# Antibody Fv variants against a histidine-containing protein

The target was a small chain annotated as histidine-containing protein, a transferase. Its binding site combined a largely hydrophobic helical surface, interrupted by polar side chains, with a loop near the C-terminus.

Target sequence: MKCKVKLNTINDAGLFVAKCGEYKDVDIDYVYSRYTIDAKSIMGILSTSLDKECVVNFLSDDEKLCNQFKEDIRLWIVEE

Starting Fv: VH: EVTLKESGPALVKPTQTLTLTCTFSGFSMTELDVQVGWIRQPPGKALEWLANILYNDEIYYNPSLKNRLTISKDTSKNQVVLTMTNMDPVDTATYYCARLLFGYFAVWGQGTMVTVSS VL: DIQMTQSPSSLSASVGDRVTITCLASEDIRYYLAWYQQKPGKAPKLLIYAADDLQSGVPSRFSGSGSGTDYTLTISSLQPEDFATYYCQQMGGYPYTFGGGTKVEIK

Here is the predicted structure of the unmutated complex.
Amino acid sequence: MKCKVKLNTINDAGLFVAKCGEYKDVDIDYVYSRYTIDAKSIMGILSTSLDKECVVNFLSDDEKLCNQFKEDIRLWIVEE
Amino acid sequence: EVTLKESGPALVKPTQTLTLTCTFSGFSMTELDVQVGWIRQPPGKALEWLANILYNDEIYYNPSLKNRLTISKDTSKNQVVLTMTNMDPVDTATYYCARLLFGYFAVWGQGTMVTVSS
Amino acid sequence: DIQMTQSPSSLSASVGDRVTITCLASEDIRYYLAWYQQKPGKAPKLLIYAADDLQSGVPSRFSGSGSGTDYTLTISSLQPEDFATYYCQQMGGYPYTFGGGTKVEIK
């Protein structure tokens, strides 16, 4: 499952990483420009330019988990 | 175990400068998501946010007190210092330092009571 | 500045009662809200962050809800140790601001 997100502040980044970390059995990629970053890594996320639209890949086919993840990150989702 | 402890004078005279030190353990200001802030509470009154300092040296002050506050950190000593100039009896309060998690005050020190009087 | 209007300012309740406390923000804070518990002579303790996320170690009888400008803390079955003052706090924008508090007393 893919969605666009925008993290505007260090606080947004921290909370986003914490919510991604709740999904221990799902890999989550944060795609910034041509870089793919582990969405569970605060170091990785904070090395990017915040305030830019990025793609999040939630690597699961489980519809319930995908819907739960979308709800968990709803604050940062950008409409397409 | 994250702990924080405030230290400084219990009594300050009007017009003097207050200096408070927050000494903490269980984390370091070199950690990427770390923030430390100060909050005060006058006796029987609500909480008032004073200032935050972030791991990357960003500083935020309450605008109502901005010209009176200075916050700094000493990462090697695990300390954050708050200085407040021109103290007045209305500044009598318990002063807390706290570690922030995502902008929320997740772990608080026990607080230190500062009385401003002649 | 974002003003936080907390209500009621005090309430009396019995053990086992369902208690609700509300905070109204002067502008949309988009779930950037926390709830704190403070007992006399003690520092505040974080209960709820991000409007509805329970802090580790906090009993499940505490819950948060709300969106936009309206937020609620609920205690589903009040216990003797829950008699305290409760504060909301927004971090949707600087300066961070707190509600005026709600004192919960035994009756």

The target's helices presented Ile10, Asn11, Asp12, Gly14, Leu15, Ala18, Lys19, Ile42, Met43 and Leu46, and the loop ran from Arg74 to Ile77. Binder residues are marked VH or VL, unmarked residues belong to the target, and numbering is sequential along each chain. All structures and binding effects here were computed, so experiments might show something different.

## The VH loops on the helical surface

The first step assessed VH p.Phe102Tyr, and the binder was predicted to outperform the starting design. In CDR-H3, both rings lay against Gly14, Leu15 and Ala18, where the small glycine and alanine leave room for an aromatic side chain. The unchanged contacts did not explain the benefit of the hydroxyl. The tyrosine was carried forward.

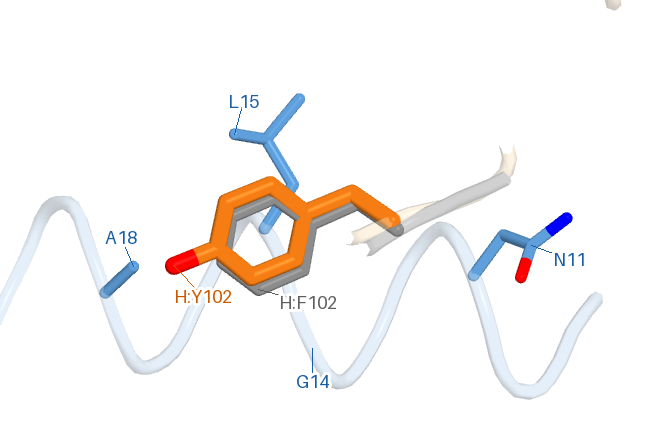
VH p.Phe102Tyr beside Asn11, Gly14, Leu15 and Ala18, with the old side chain gray, the new one orange and target residues blue. Here and below, any dashes link polar atoms that lie close in one sampled model; the text follows the consensus of the predictions, so the two can differ.

The computed binding verdict on VH p.Asp33Leu was an improvement. This CDR-H1 aspartate had only grazed Ile10, Gly14 and Ile42, whereas leucine packed against both isoleucines. A hydrocarbon side chain probably suited this greasy patch better than a carboxylate, which is costly to strip of water. The mutation was kept, although the hydrogen bond from VL Tyr96 to Asn11 disappeared.

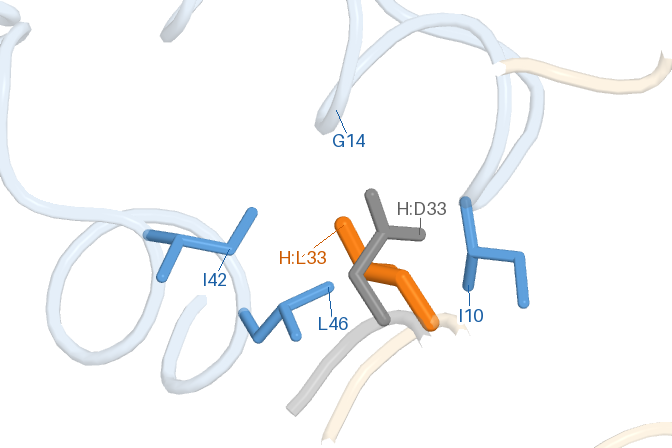
VH p.Asp33Leu with target Ile10, Gly14, Ile42 and Leu46.

## Around Ile10, Asp12 and Leu75

Predicted binding with VH p.Leu54Tyr + VL p.Tyr32Trp worsened sharply. VH Leu54 in CDR-H2 had rested on Ile10, while VL Tyr32 in CDR-L1 had hydrogen-bonded to Asp12 and leaned on Leu75. The variant could not be placed reliably on the target. Either larger side chain may have crowded the interface, and neither was retained.

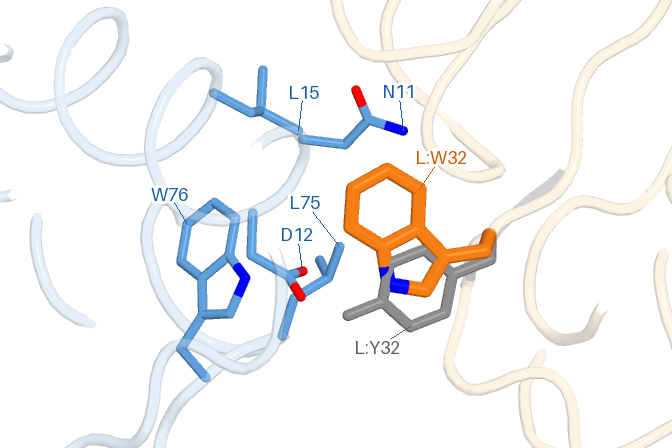
VL p.Tyr32Trp with target Asn11, Asp12, Leu15, Leu75 and Trp76.

Under VL p.Tyr32His, the modelled interface became neither stronger nor weaker. Histidine preserved the hydrogen bond to Asp12 and the packing against Leu75, so a smaller polar ring apparently did the same job. VL Tyr96 regained its bond to Asn11 without a clear net benefit, and the best design so far kept VL Tyr32.

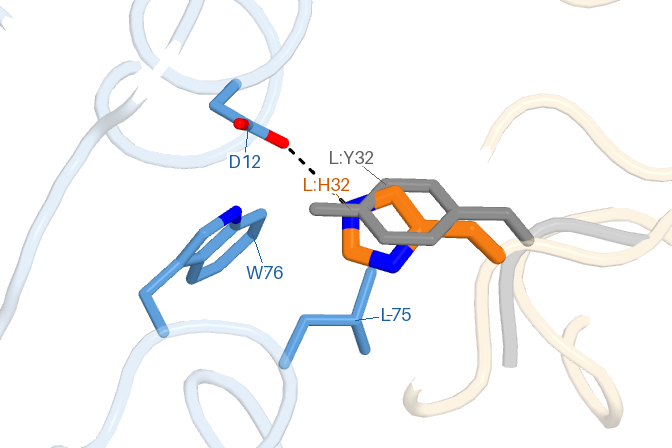
VL p.Tyr32His beside target Asp12, Leu75 and Trp76.

The next variant carried VL p.Arg30Trp, and its predicted affinity decreased relative to the best design so far. The CDR-L1 arginine had scarcely reached Leu75, while tryptophan packed against it and hydrogen-bonded to its backbone. These added contacts left the loss unexplained, and the arginine stayed.

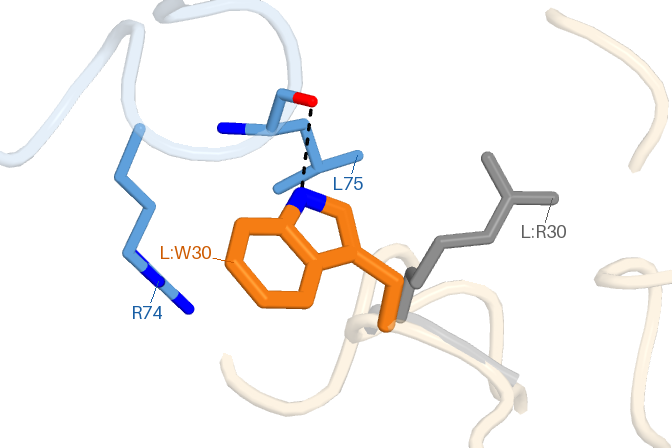
VL p.Arg30Trp near target Arg74 and Leu75.

Against the best design so far, VH p.Gln35Asp + VH p.Tyr55Trp lost heavily on computed affinity. VH Gln35 had hydrogen-bonded to Asn11, and VH Tyr55 had covered Ile10. No trustworthy arrangement emerged for the variant, which was dropped. Aspartate is shorter than glutamine and lacks its donor group, and tryptophan is bulkier than tyrosine, so either could have been responsible.

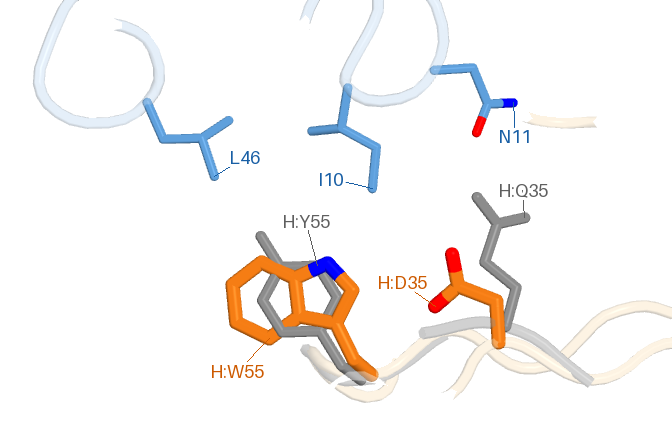
VH p.Gln35Asp + VH p.Tyr55Trp laid onto the earlier design's pose, with target Ile10, Asn11 and Leu46.

## CDR-L2 and the VH contacts

When VL p.Asp52Gly was assessed, the binder was predicted to perform like the best design so far. This CDR-L2 aspartate had formed a salt bridge with Arg74 but also sat near the negative Glu71. Glycine, which only brushed Arg74, removed attraction and repulsion together, and the effects may have cancelled. VH Leu54 also lost its packing against Ile10. The mutation was not adopted at this step.

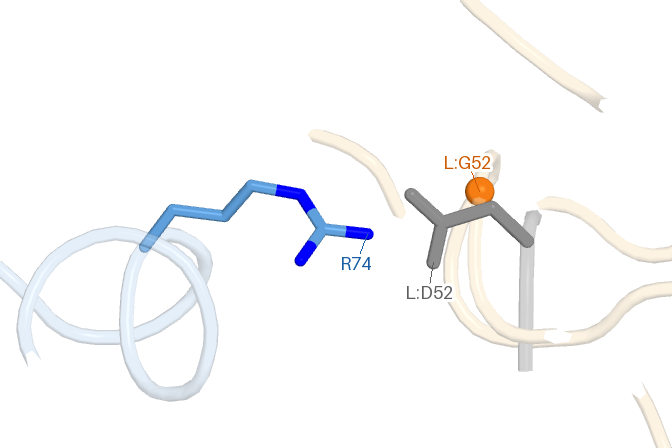
VL p.Asp52Gly beside target Arg74.

For VH p.Leu33Ile + VH p.Tyr102Asn, the verdict was much poorer predicted binding. VH Leu33 had engaged Ile10 and Ile42, and VH Tyr102 had spanned Gly14, Leu15 and Ala18. The variant had no dependable binding geometry and was discarded. Losing the broad ring was a plausible cause, although the altered branching at VH 33 could also have mattered.

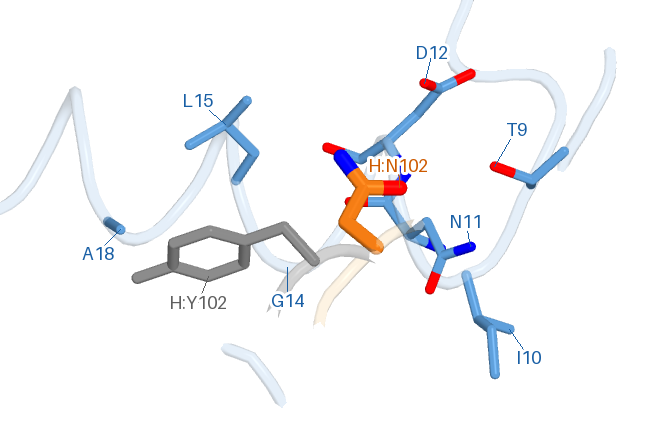
VH p.Tyr102Asn laid onto the earlier design's pose, with target residues including Asn11, Gly14, Leu15 and Ala18.

Modelled binding with VH p.Leu54Asp worsened. Aspartate made only glancing contact with Ile10, where leucine had packed, and the backbone of VH Gly103 lost its hydrogen bond to Asn11. As at VH 33, a carboxylate seemed a poor neighbour for Ile10, and the leucine remained.

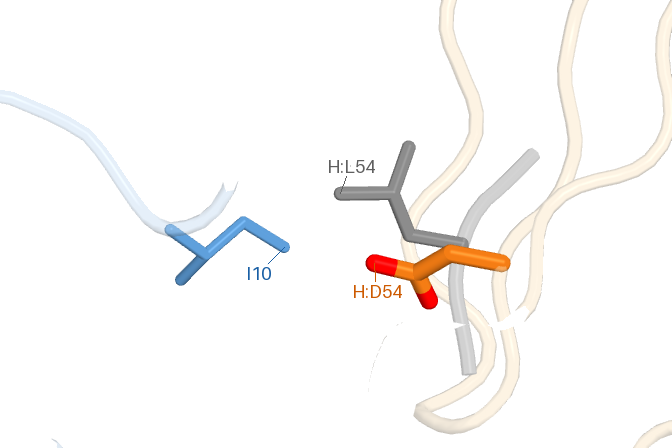
VH p.Leu54Asp next to target Ile10.

## The Arg74 loop and the Met43 patch

Under VL p.Tyr32His + VL p.Asp52Gly, the interface was predicted to become stronger. VL His32 maintained the contacts with Asp12 and Leu75, while VL Gly52 gave up the Arg74 salt bridge and the charge near Glu71. This time Arg74 found new partners, forming a salt bridge with VL Asp53 and a backbone hydrogen bond with VL Ala50, and VL Tyr96 bonded to Asn11 again. Neither mutation had helped alone, so together they may have let the VL loops settle more favourably. Both were carried forward.

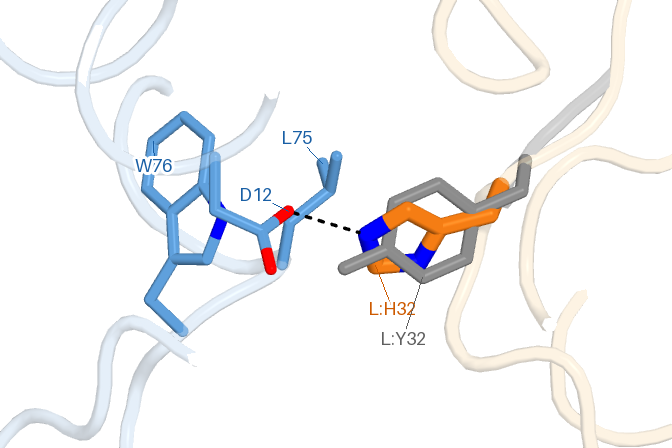
VL p.Tyr32His in the paired variant, with target Asp12, Leu75 and Trp76.

The following variant bore VH p.Leu32Ile + VL p.Gly92Tyr, and its computed affinity increased over the best design so far. In CDR-H1, isoleucine kept leucine's contacts with Ile42 and Met43 and also reached Leu46. VL 92, in CDR-L3, made no persistent target contact as either residue. The wider hydrophobic packing offered a visible explanation, but an indirect effect of the tyrosine could not be excluded. Both mutations were kept.

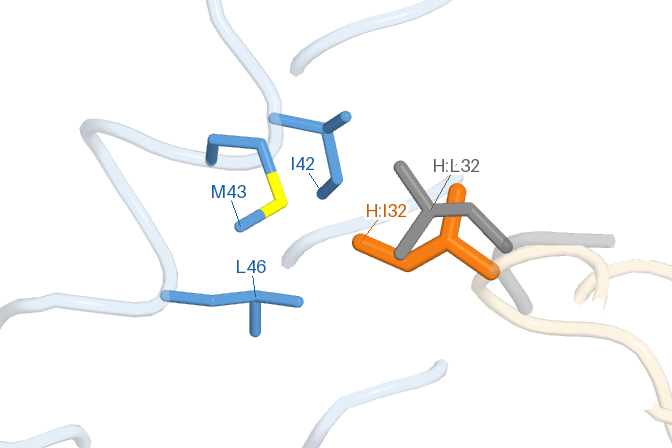
VH p.Leu32Ile with target Ile42, Met43 and Leu46.

## The surface around Leu15 and Leu75

Against the best design so far, VH p.Tyr104Phe + VL p.Gly52Ala tied on predicted affinity. VH Tyr104 had skimmed Leu15 and Leu75, and phenylalanine skimmed only Leu15. At VL 52, alanine engaged Arg74 as faintly as glycine had. Such marginal contacts seemed to tolerate small changes, and the pair was not taken up.

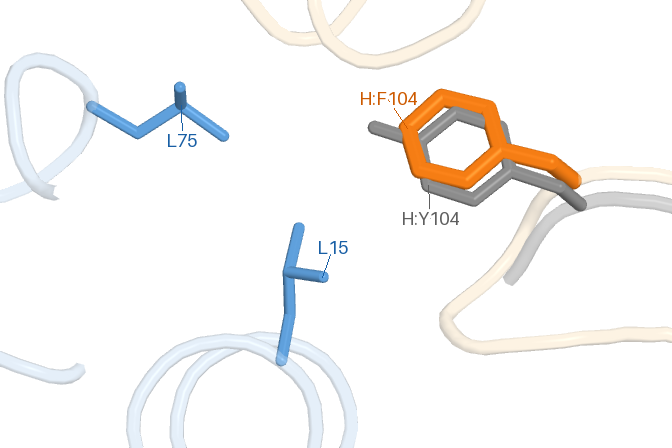
VH p.Tyr104Phe near target Leu15 and Leu75.

The next step assessed VL p.Tyr49Gln + VL p.Tyr96Gln, and the binder was expected to underperform the best design so far by a wide margin. Framework residue VL Tyr49 had lightly touched Leu15 and Lys19, and glutamine kept only the touch on Leu15. In CDR-L3, VL Gln96 lost the hydrogen bond to Asn11. That bond had come and gone earlier without a comparable penalty, so the loss of aromatic bulk at either position may have contributed. Both tyrosines stayed.

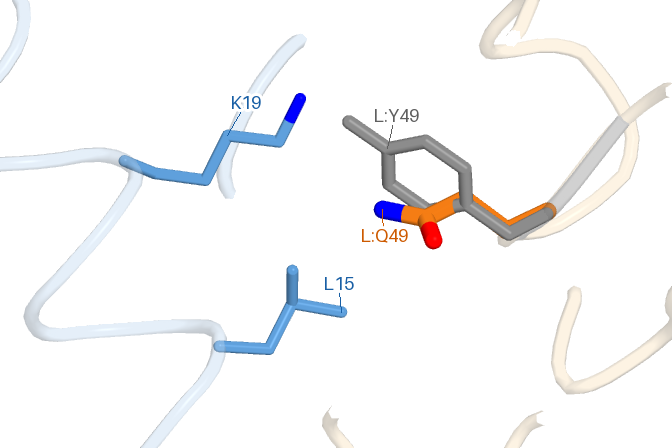
VL p.Tyr49Gln beside target Leu15 and Lys19.

The modelled binding verdict on VL p.Tyr31Leu was no real change. Leucine lay against Arg74 and Leu75 as tyrosine had, suggesting that this CDR-L1 position needed nonpolar bulk more than a ring. VH Ile32 lost its Met43 packing at no evident cost. The mutation was left out.

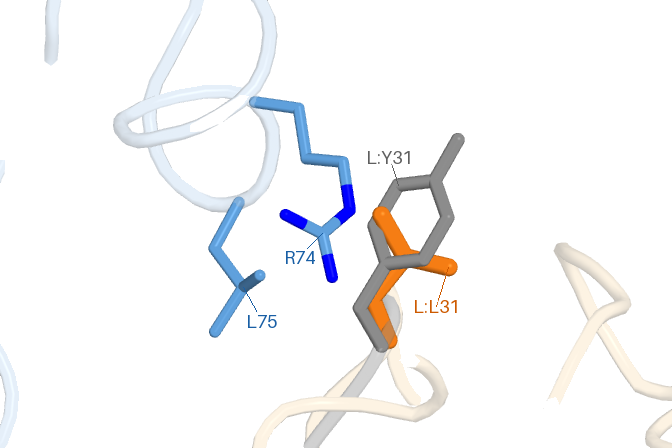
VL p.Tyr31Leu with target Arg74 and Leu75.

Predicted binding with VL p.Ala50Gly held. The backbone hydrogen bond to Arg74 survived removal of the methyl group, while packing against Leu75 was lost, as was that of VH Ile32 against Met43. Those contacts apparently added little here, but the alanine remained in the design.

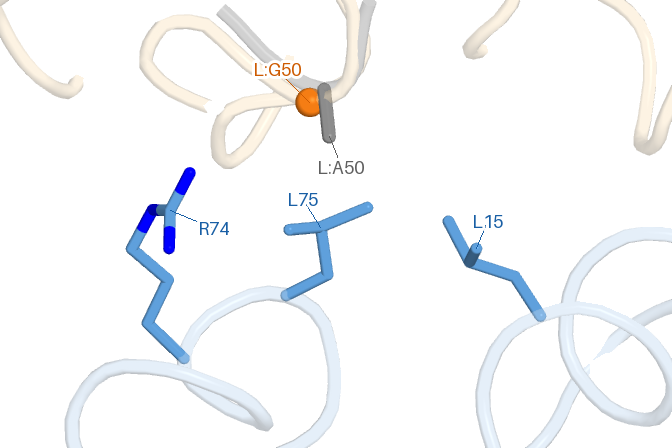
VL p.Ala50Gly among target Leu15, Arg74 and Leu75.

## Ile10 and the charged side chains

Under VH p.Tyr55Val + VH p.Tyr104Val, the computed interface became far weaker. Neither valine kept steady contact, leaving behind Ile10 at VH 55 and the light contacts with Leu15 and Leu75 at VH 104. Asn11 also lost its bond to VH Gly103 and its packing with VL Met91, and VH Ile32 slipped off Met43. The scattered losses suggested that one or both rings helped seat the Fv. The pair was rejected.

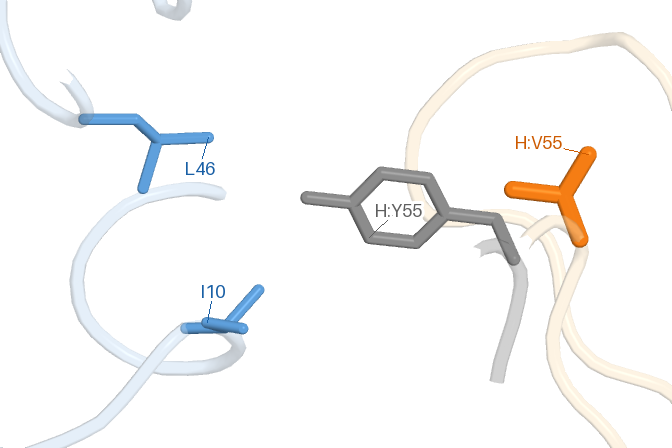
VH p.Tyr55Val with target Ile10 and Leu46.

In the variant VL p.His32Phe + VL p.Asp53Ser, predicted affinity fell far below that of the best design so far. Phenylalanine still met Leu75 but could not hydrogen-bond to Asp12, and serine replaced the salt bridges to Lys19 and Arg74 with a hydrogen bond to Lys19. Elsewhere, VH Ile32 came off Ile42, VH Gly103 lost its Asn11 bond, VL Arg30 switched from the backbone of Ile77 to that of Leu75, and VL Tyr49 settled against Leu15. Poorer pairing of the target's charges was a likely cause, though the two mutations could not be separated. Neither was kept.

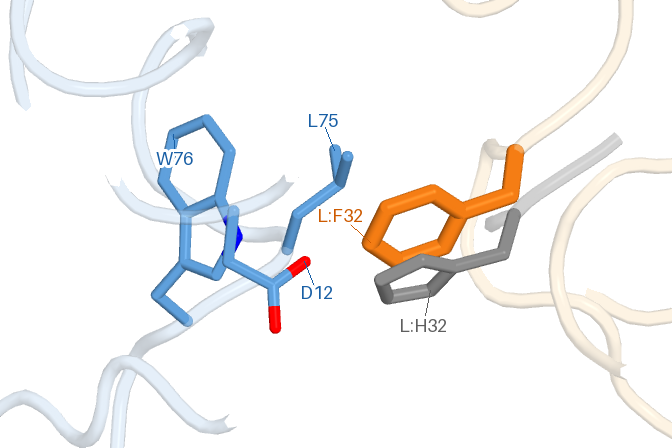
VL p.His32Phe beside target Asp12, Leu75 and Trp76.

## The whole interface

The best design overall carried VH p.Leu32Ile + VH p.Asp33Leu + VH p.Phe102Tyr + VL p.Tyr32His + VL p.Asp52Gly + VL p.Gly92Tyr. It was predicted to bind far better than the start, with a confidently modelled interface.

Final Fv: VH: EVTLKESGPALVKPTQTLTLTCTFSGFSMTEILVQVGWIRQPPGKALEWLANILYNDEIYYNPSLKNRLTISKDTSKNQVVLTMTNMDPVDTATYYCARLLYGYFAVWGQGTMVTVSS VL: DIQMTQSPSSLSASVGDRVTITCLASEDIRYHLAWYQQKPGKAPKLLIYAAGDLQSGVPSRFSGSGSGTDYTLTISSLQPEDFATYYCQQMYGYPYTFGGGTKVEIK

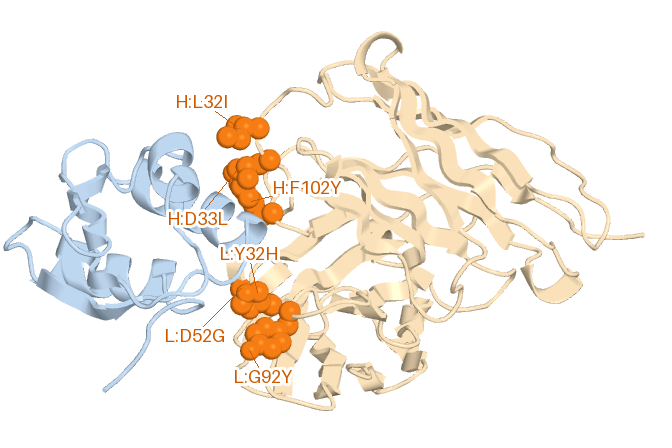
The final complex, with the target pale blue, the binder pale orange and side chains that differ from the start as orange spheres.

The predictions favoured hydrophobic cover for the helices: aliphatic side chains at VH 32 and VH 33 over Ile10, Ile42, Met43 and Leu46, VH Leu54 and VH Tyr55 near Ile10, and tyrosine at VH 102 across Gly14, Leu15 and Ala18. Asn11 was held by hydrogen bonds from VH Gln35, the VH Gly103 backbone and VL Tyr96, with VL Met91 packed alongside.

For the charged part of the site, they favoured a hydrogen-bonding ring at VL 32 facing Asp12, preferably histidine combined with a small neutral residue at VL 52, and an acidic VL 53 between Lys19 and Arg74. VL 31 tolerated leucine, and VL 50 glycine.

They argued against carboxylates beside Ile10 and tryptophan at VL 30. The largest predicted losses all came from paired mutations, so they warned less specifically against shrinking the interface tyrosines, enlarging side chains that already fitted, and removing the polar partners of Asn11, Asp12, Lys19 and Arg74.